Mutating a minibinder against an HTH La-type RNA-binding protein

The target was the HTH La-type RNA-binding domain-containing protein of Emiliania huxleyi, or possibly one domain of it.

Target sequence: MAEAASDSSLAPPAELVSQLGFYFSDSNLRRDRFLIRLTGADGTGAVPIETLATFNRVAAHTQDVGVIVAALRQAPGLVVSDDEQSVRRVSPLP

Starting binder: PIPPEYRELERELGIDGDKPFGTERIRRAVRLSPRQRARVRRIMRRQRALNARLDAGEISEEEYDARYARIEAALERALQ

Computed backbone of the complex, before any changes:
């Protein structure tokens, strides 16, 4: 029988999930010149997860790409590619 | 974490310190004279103007990339 689990290391930090969602948000993405170059003007282009791992606010949480992927999967409105190499917005910027 | 004086330069120069190139560029910019910083500000203004033209649909992504590369090269020279 499963023990009382206090191990939350499998869950990505909530602050990382929020940070990643913020990068792609309607209000931020259009103003983030670096990211918008990768996504294109409508915001739906794929961004390499390796690139996101280099951002200082992301690197402060983790350098483990698996944790970043898990966080991206929890961020609303984002789709991680099948090969787990990139992420994109589901919906275009308004 | 970015020191407070770096944040002032980040705003003045328009360089995003979250991105890896931005933090390193701010570190180099701290060592520049006021005249050299003014040159960086002008280069960054060119980049913002180019971004605005792309956002407005006035230039293609291919033309944007070519001009962006030239602005980036000028910035690298100005930060040396």
């Amino acid at each position: 029988m499963a023990e009382a689990a206090s191990d939350s290391s499998l869950a990505p930090p909530a602050e990382l999930v929020s940070q990643l969602g913020f990068y792609f948000s309607d209000s931020n993405l259009r103003r983030d010149r670096f990211l918008i170059r990768l996504t294109g003007a409508d915001g739906t282009g794929a961004v390499p997860i390796e690139t996101l791992a280099t951002f200082n606010r992301v690197a402060a949480h983790t350098q483990d790409v698996g944790v970043i992927v898990a966080a991206l999967r929890q961020a609303p409105g984002l789709v991680v590619s099948d090969d787990e190499q990139s992420v994109r917005r589901v919906s275009p910027l308004p | 974490p970015i020191p407070p004086e770096y944040r002032e330069l980040e705003r003045e120069l328009g360089i995003d310190g979250d991105k890896p190139f931005g933090t390193e560029r701010i570190r180099r910019a701290v060592r520049l004279s006021p005249r050299q910083r003014a040159r960086v500000r002008r280069i960054m203004r060119r980049q913002r103007a180019l971004n605005a033209r792309l956002d407005a649909g006035e230039i293609s992504e291919e033309e944007y990339d070519a001009r962006y590369a030239r602005i980036e090269a000028a910035l690298e020279r100005a930060l040396q």

All the structures and binding effects described here were predicted by computation, and none was measured.

1. We begin with Y68M, in the binder's fourth helix, which ranked lower than the starting design. It exchanged an aromatic ring for a flexible, nonpolar chain. Neither version could be placed on the target with confidence, so contacts offered no explanation. The starting design remained the incumbent, the best so far and the parent of the next mutant.

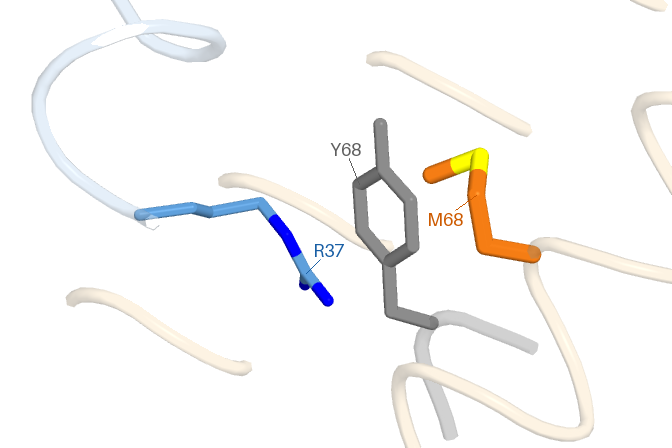
Y68M is shown near target Arg37, with the old side chain gray, the new one orange and target residues blue. These views use one predicted model apiece and draw its polar contacts as dashes; only those that persist from model to model count as bonds in the text.

2. Pairing D16P, in a binder loop, with T23N, in the second helix, gave a mutant that was inferior by the score. The loop traded a negative charge for a rigid proline, and the helix traded a hydroxyl for an amide. With still no reliable pose to interpret, the cause stayed unknown, and both mutations were dropped.

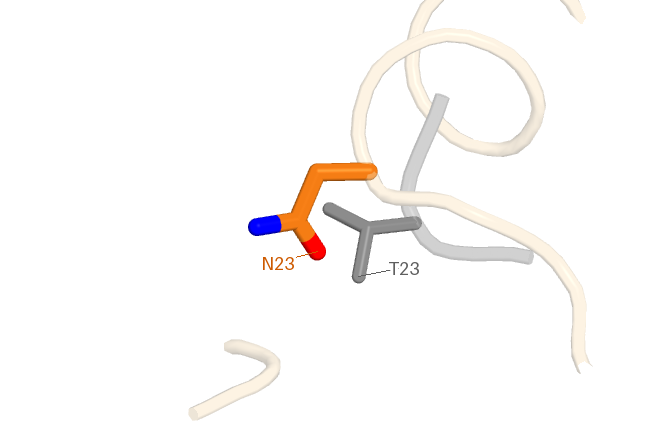
T23N is shown with the old binder laid onto the new pose and no target residue near enough to draw.

3. F21E, alone in the second helix, ranked far higher and became the incumbent. The binder now took a definite position on the target, yet its new Glu21 made no persistent contact there, so direct contacts did not explain the gain. Perhaps the added negative charge suited this arginine-rich target surface, or losing the phenyl ring let the binder settle differently.

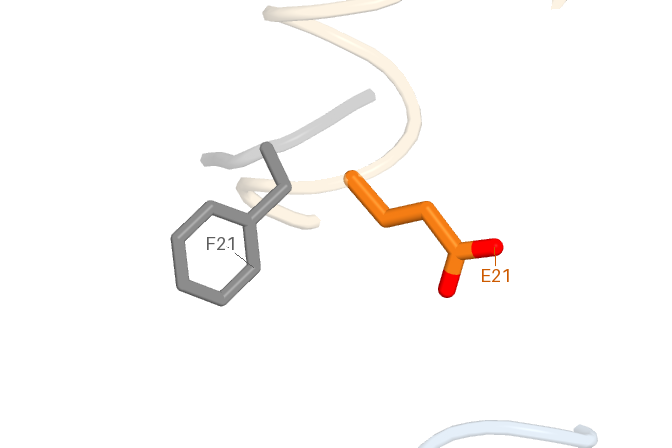
F21E is shown in close-up, with no target residue within drawing distance.

4. E61D and D65G, both in the fourth helix, were together superior by the score and were kept. Binder Glu61 had rested against target Arg30 and formed a salt bridge with it, and the shorter Asp61 preserved that bridge. Binder Asp65 had paired with target Arg33, which Gly65 only grazed. Meanwhile, binder Leu54 gained packing against target Arg30, as did binder Tyr64 against target Arg31. Smaller side chains may have allowed a closer fit, though neither mutation could be credited alone.

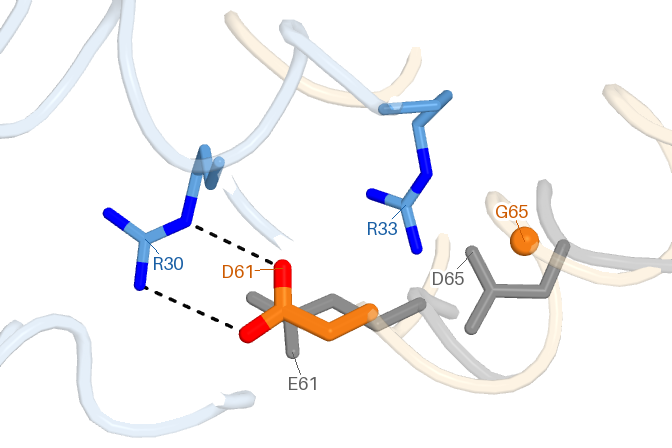
E61D and D65G are shown with target Arg30 and Arg33.

5. Next came D18M in the loop and L54I in the third helix, a mutant that ranked far lower and had no dependable pose. Consider what binder Asp18 had been doing: it hydrogen-bonded to target Tyr23 and to the backbone of target Asn56 and Arg57, and formed a salt bridge with that arginine. Methionine had no carboxylate to offer these partners, a likely cause of the drop. Branching at binder position 54, where leucine had leaned on target Arg30, may also have hurt.

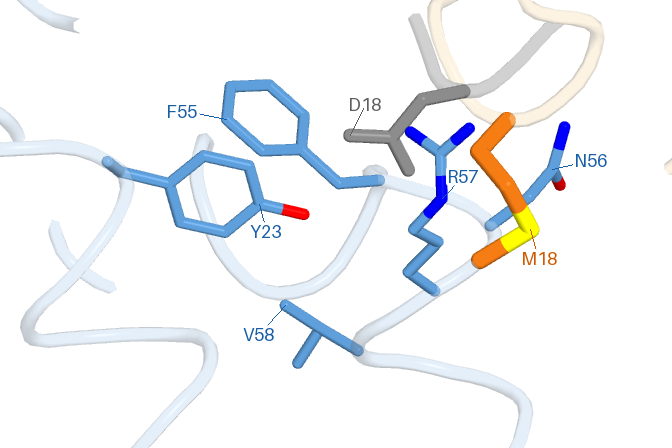
D18M is overlaid on the earlier pose, among target Tyr23, Phe55, Asn56, Arg57 and Val58.

6. With E10F in the first helix and Y64D in the fourth, the design was far inferior by the score. Binder Glu10 had only brushed target Arg57, and Phe10 found no lasting partner. Binder Tyr64 had lain against target Arg31 and Arg33, whereas Asp64 made just a salt bridge to Arg33. Binder Asn51 gained a hydrogen bond to that arginine, but binder Asp16 and Lys19 lost contacts with target Arg57 and Leu35, respectively. A charge pair may have been a poor substitute for the ring's broad packing, although Y64D was not tested alone.

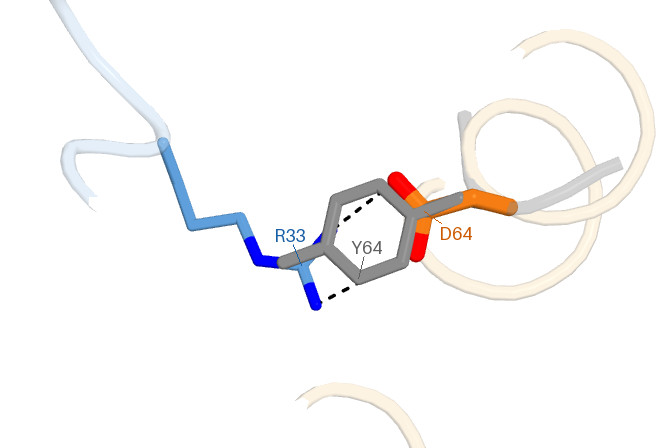
Y64D is shown with target Arg33, the old binder laid onto the new pose.

7. L9A in the first helix, combined with K19N in the loop, ranked higher and took over as the incumbent. Binder position 9 had no stable target contact before or after. Binder Lys19 had formed a salt bridge with target Asp32 and touched target Phe34, Leu35 and Phe55, while Asn19 kept only the phenylalanines. However, binder Asp18 now packed against target Phe55, and binder Pro20 against target Phe34. Better seating of this segment may have outweighed the lost salt bridge, with an indirect contribution from L9A also possible.

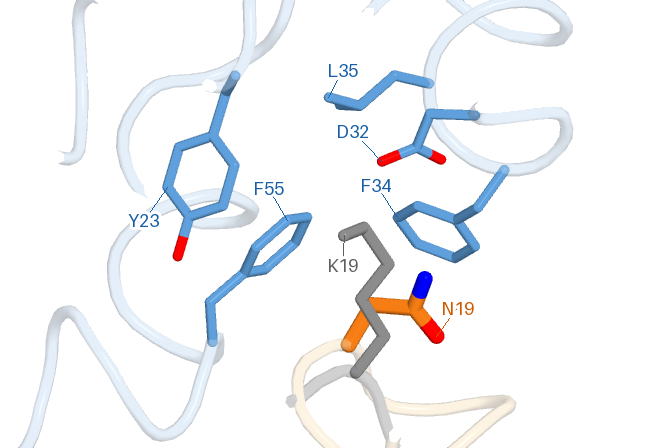
K19N is shown with target Tyr23, Asp32, Phe34, Leu35 and Phe55.

8. The neighbouring mutations P20G and E21W, in the second helix, ranked far lower. Binder Pro20 had nestled against target Phe34 and Phe55, and glycine held neither. Binder Glu21 had by now acquired packing with target Phe34 and a salt bridge to target Arg37. Trp21 spread across target Arg33, Phe34 and Arg37 but could not pair charges. Its extra surface apparently failed to make up for losing the proline ring, the acid, or both.

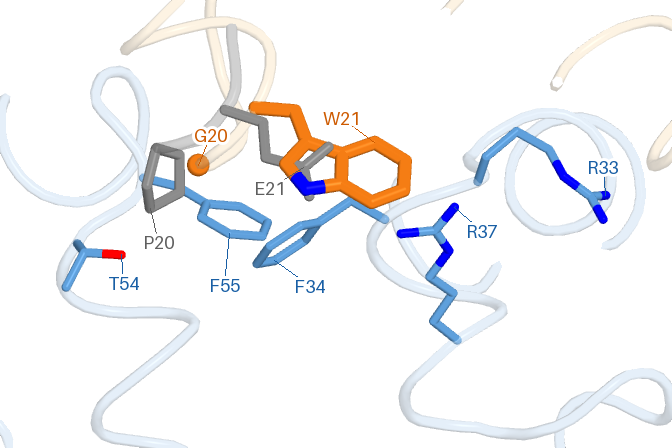
P20G and E21W are shown with target Arg33, Phe34, Arg37, Thr54 and Phe55.

9. E21F and D61E restored two starting residues, in the second and fourth helices, and proved far inferior by the score. The incumbent had salt bridges from Glu21 to target Arg37 and from Asp61 to target Arg30, but this mutant could not be reliably placed at all. Binder Glu61 had been compatible with a definite pose in mutant 3, so the return of Phe21 was the likelier cause.

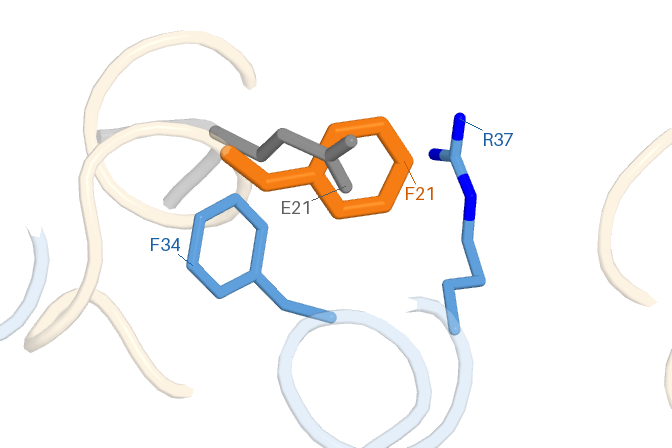
E21F is shown beside target Phe34 and Arg37.

10. A mutant carrying G17S in the loop and Y68W in the fourth helix ranked lower. Binder Ser17 kept glycine's backbone hydrogen bond to target Asn56, and binder Trp68 lay against target Arg33 as tyrosine had. The visible loss was nearby, where binder Tyr64 no longer packed against that arginine. The larger ring may have disturbed this shared arrangement, though a cost from serine could not be excluded.

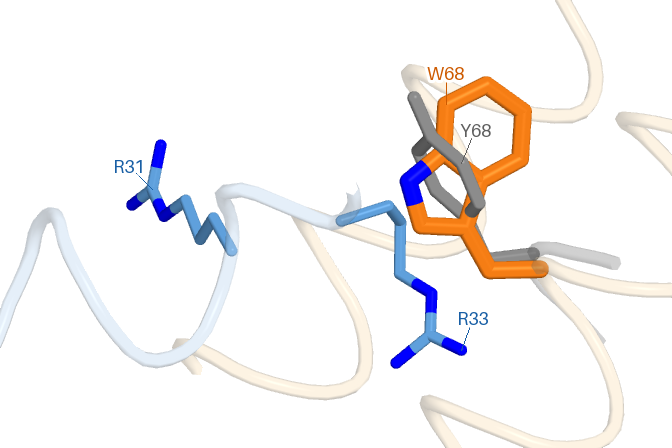
Y68W is shown with target Arg31 and Arg33.

11. G17F in the loop and Y64F in the fourth helix ranked about level with the incumbent, which stayed in place. Binder Phe17 retained the hydrogen bond to target Asn56, an interaction that needed only the binder's main chain. Binder Phe64 covered target Arg31 and Arg33 just as tyrosine had. Set beside Y64D, this suggested that the ring mattered more than its hydroxyl.

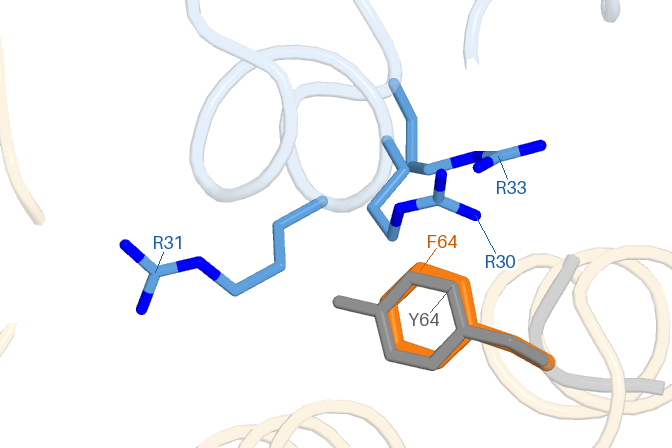
Y64F is shown with target Arg30, Arg31 and Arg33.

12. T23Q in the second helix and Q47V in the third were superior by the score, and both were carried forward. Binder Thr23 had hydrogen-bonded to target Asn56. The longer Gln23 did so too, while also packing against that residue and reaching the backbone of target Thr54 with a hydrogen bond. Binder position 47 made no consistent target contact in either form. Glutamine's reach was thus a plausible explanation, although the mutations were never separated.

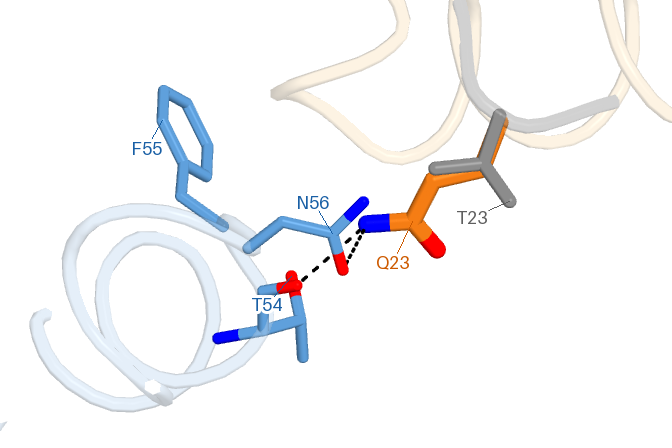
T23Q is shown with target Thr54, Phe55 and Asn56.

13. V47Y in the third helix, together with Y68K in the fourth, ranked far lower. Binder position 47 still did not engage the target. Lys68 replaced the binder tyrosine's packing against target Arg33 with a hydrogen bond to the backbone of target Arg31. Target Arg33 now paired with binder Glu21 and Glu72, but also sat near the like charge of binder Arg25. Binder Tyr64 lost its packing against both target arginines, and binder Gln23 its hydrogen bond to target Asn56. The new polar contacts seemed insufficient to repay this wider disruption.

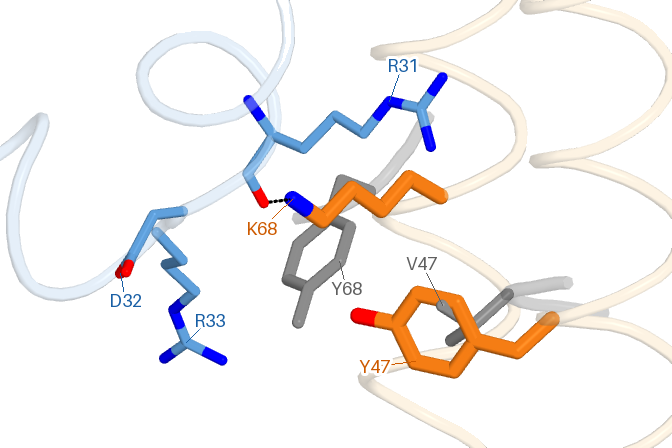
Y68K and V47Y are shown with target Arg31, Asp32 and Arg33.

14. D18M in the loop, this time with P20R in the second helix, was far inferior by the score. No trustworthy pose remained. Methionine removed the binder carboxylate that had linked target Tyr23, Asn56 and Arg57. Arginine put a long, positive side chain where the compact binder Pro20 had met target Phe34 and Phe55. Either change could have unseated the binder.

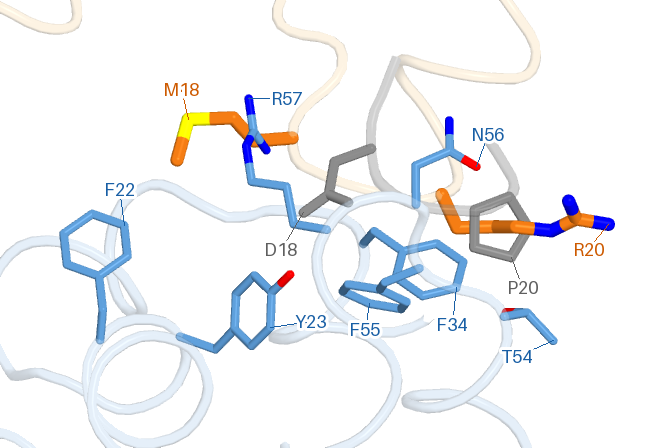
D18M and P20R are overlaid on the earlier pose, near target Tyr23, Phe34, Phe55, Asn56 and Arg57.

15. Combining I2R, in the binder's N-terminal loop, with D18M also ranked far lower and left the pose uncertain. Binder Ile2 had packed against target Asn56, a residue that binder Asp18 also held. D18M had now accompanied the loss of a reliable pose with three different partner mutations. That pointed strongly to Asp18 as an anchor, even though it was never changed alone.

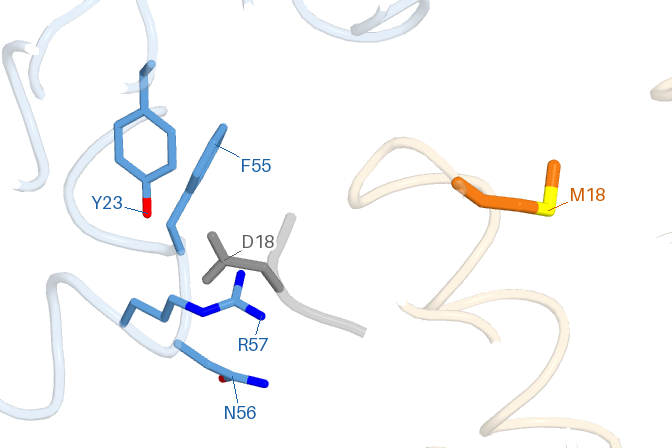
D18M is laid onto the earlier pose beside target Tyr23, Phe55, Asn56 and Arg57.

16. G17Y in the loop and L54E in the third helix yielded a design far inferior by the score. Binder Tyr17 preserved the backbone hydrogen bond to target Asn56. Binder Leu54 had packed along target Arg30 and Arg31, and Glu54 instead formed a salt bridge to Arg31. Binder Tyr64 lost its packing against that arginine, while target Asn56 lost its packing with binder Ile2 and its hydrogen bond with binder Gln23. Since mutant 11 had tolerated an aromatic at position 17, losing leucine's nonpolar surface seemed the more probable cause.

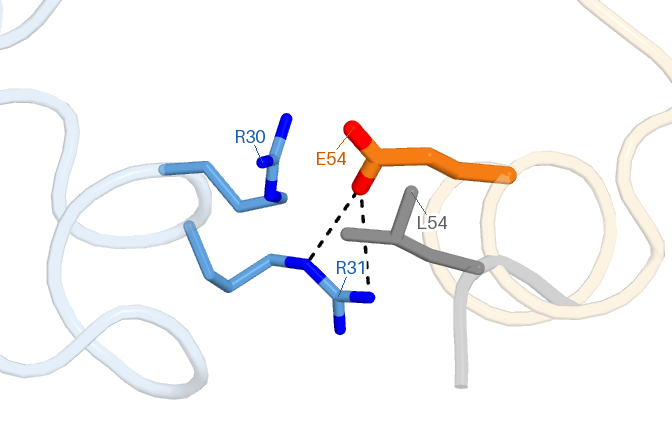
L54E is shown with target Arg30 and Arg31.

17. The single mutation D55N, in the third helix, was roughly equivalent by the score and was not adopted. Binder Asp55 had formed a salt bridge with target Arg31, whereas the neutral Asn55 only skimmed target Ser27. That bridge apparently added little, as often happens when water competes for charged groups at a protein surface.

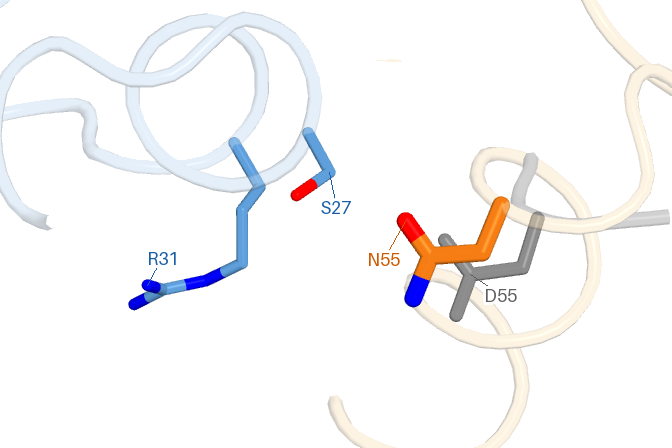
D55N is shown with target Ser27 and Arg31.

18. N19Y, alone in the loop, ranked far lower. Binder Tyr19 touched target Phe34 and Phe55 as asparagine had, and binder Glu10 even gained a salt bridge to target Arg57, so the contacts did not account for the drop. One possibility was that a bulky, rigid ring strained a loop that had accommodated both flexible lysine and small asparagine.

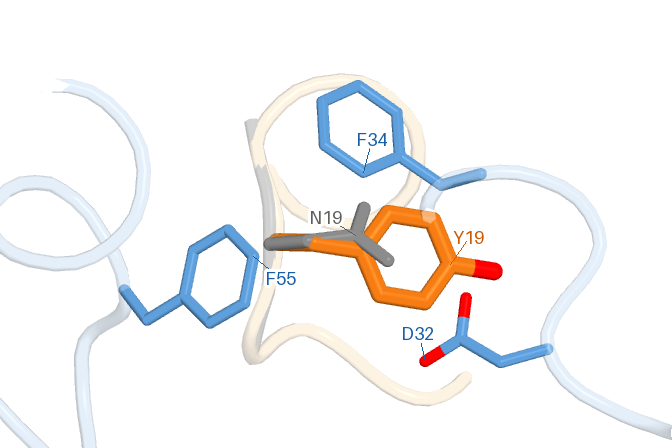
N19Y is shown with target Asp32, Phe34 and Phe55.

The best design overall was therefore mutant 12, carrying L9A, K19N, F21E, T23Q, Q47V, E61D and D65G. It ranked far higher than the start, and its interface was predicted with confidence.

Final binder: PIPPEYREAERELGIDGDNPEGQERIRRAVRLSPRQRARVRRIMRRVRALNARLDAGEISDEEYGARYARIEAALERALQ

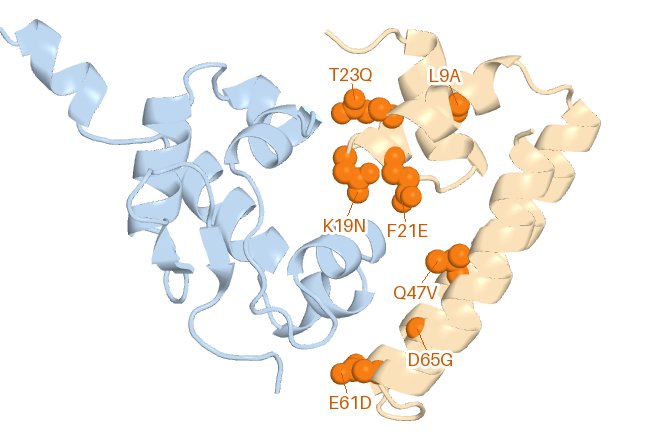
The whole final complex is shown with the target pale blue, the binder pale orange and side chains that differ from the start as orange spheres.

So what did this target want from a binder? The predictions favored a closely fitted segment from binder position 16 to 23. At its centre was Asp18, whose short acidic side chain engaged target Tyr23, Asn56 and Arg57, supported by binder Asp16 and the backbone at position 17. Against target Phe34 and Phe55, they favored the binder's compact Asn19 and Pro20. Binder Glu21, the one mutation shown to bring a large gain alone, ended up paired with target Arg37, as did binder Glu72. At binder position 23, a long amide reached target Thr54 and Asn56.

Across target Arg30, Arg31 and Arg33, the predictions favored nonpolar packing from binder Leu54, an aromatic ring at 64 and Tyr68, with Asp61 supplying a nearby negative charge. The acid at binder position 55 and the hydroxyl at 64 appeared dispensable.

The predictions argued against aromatics at binder positions 19 and 21. With the caution due to paired mutations, they also argued against replacing Asp18, Pro20 or Tyr68, or trading the packing at 54 and 64 for acids. Even on this arginine-rich surface, a new salt bridge was no guarantee of better predicted binding.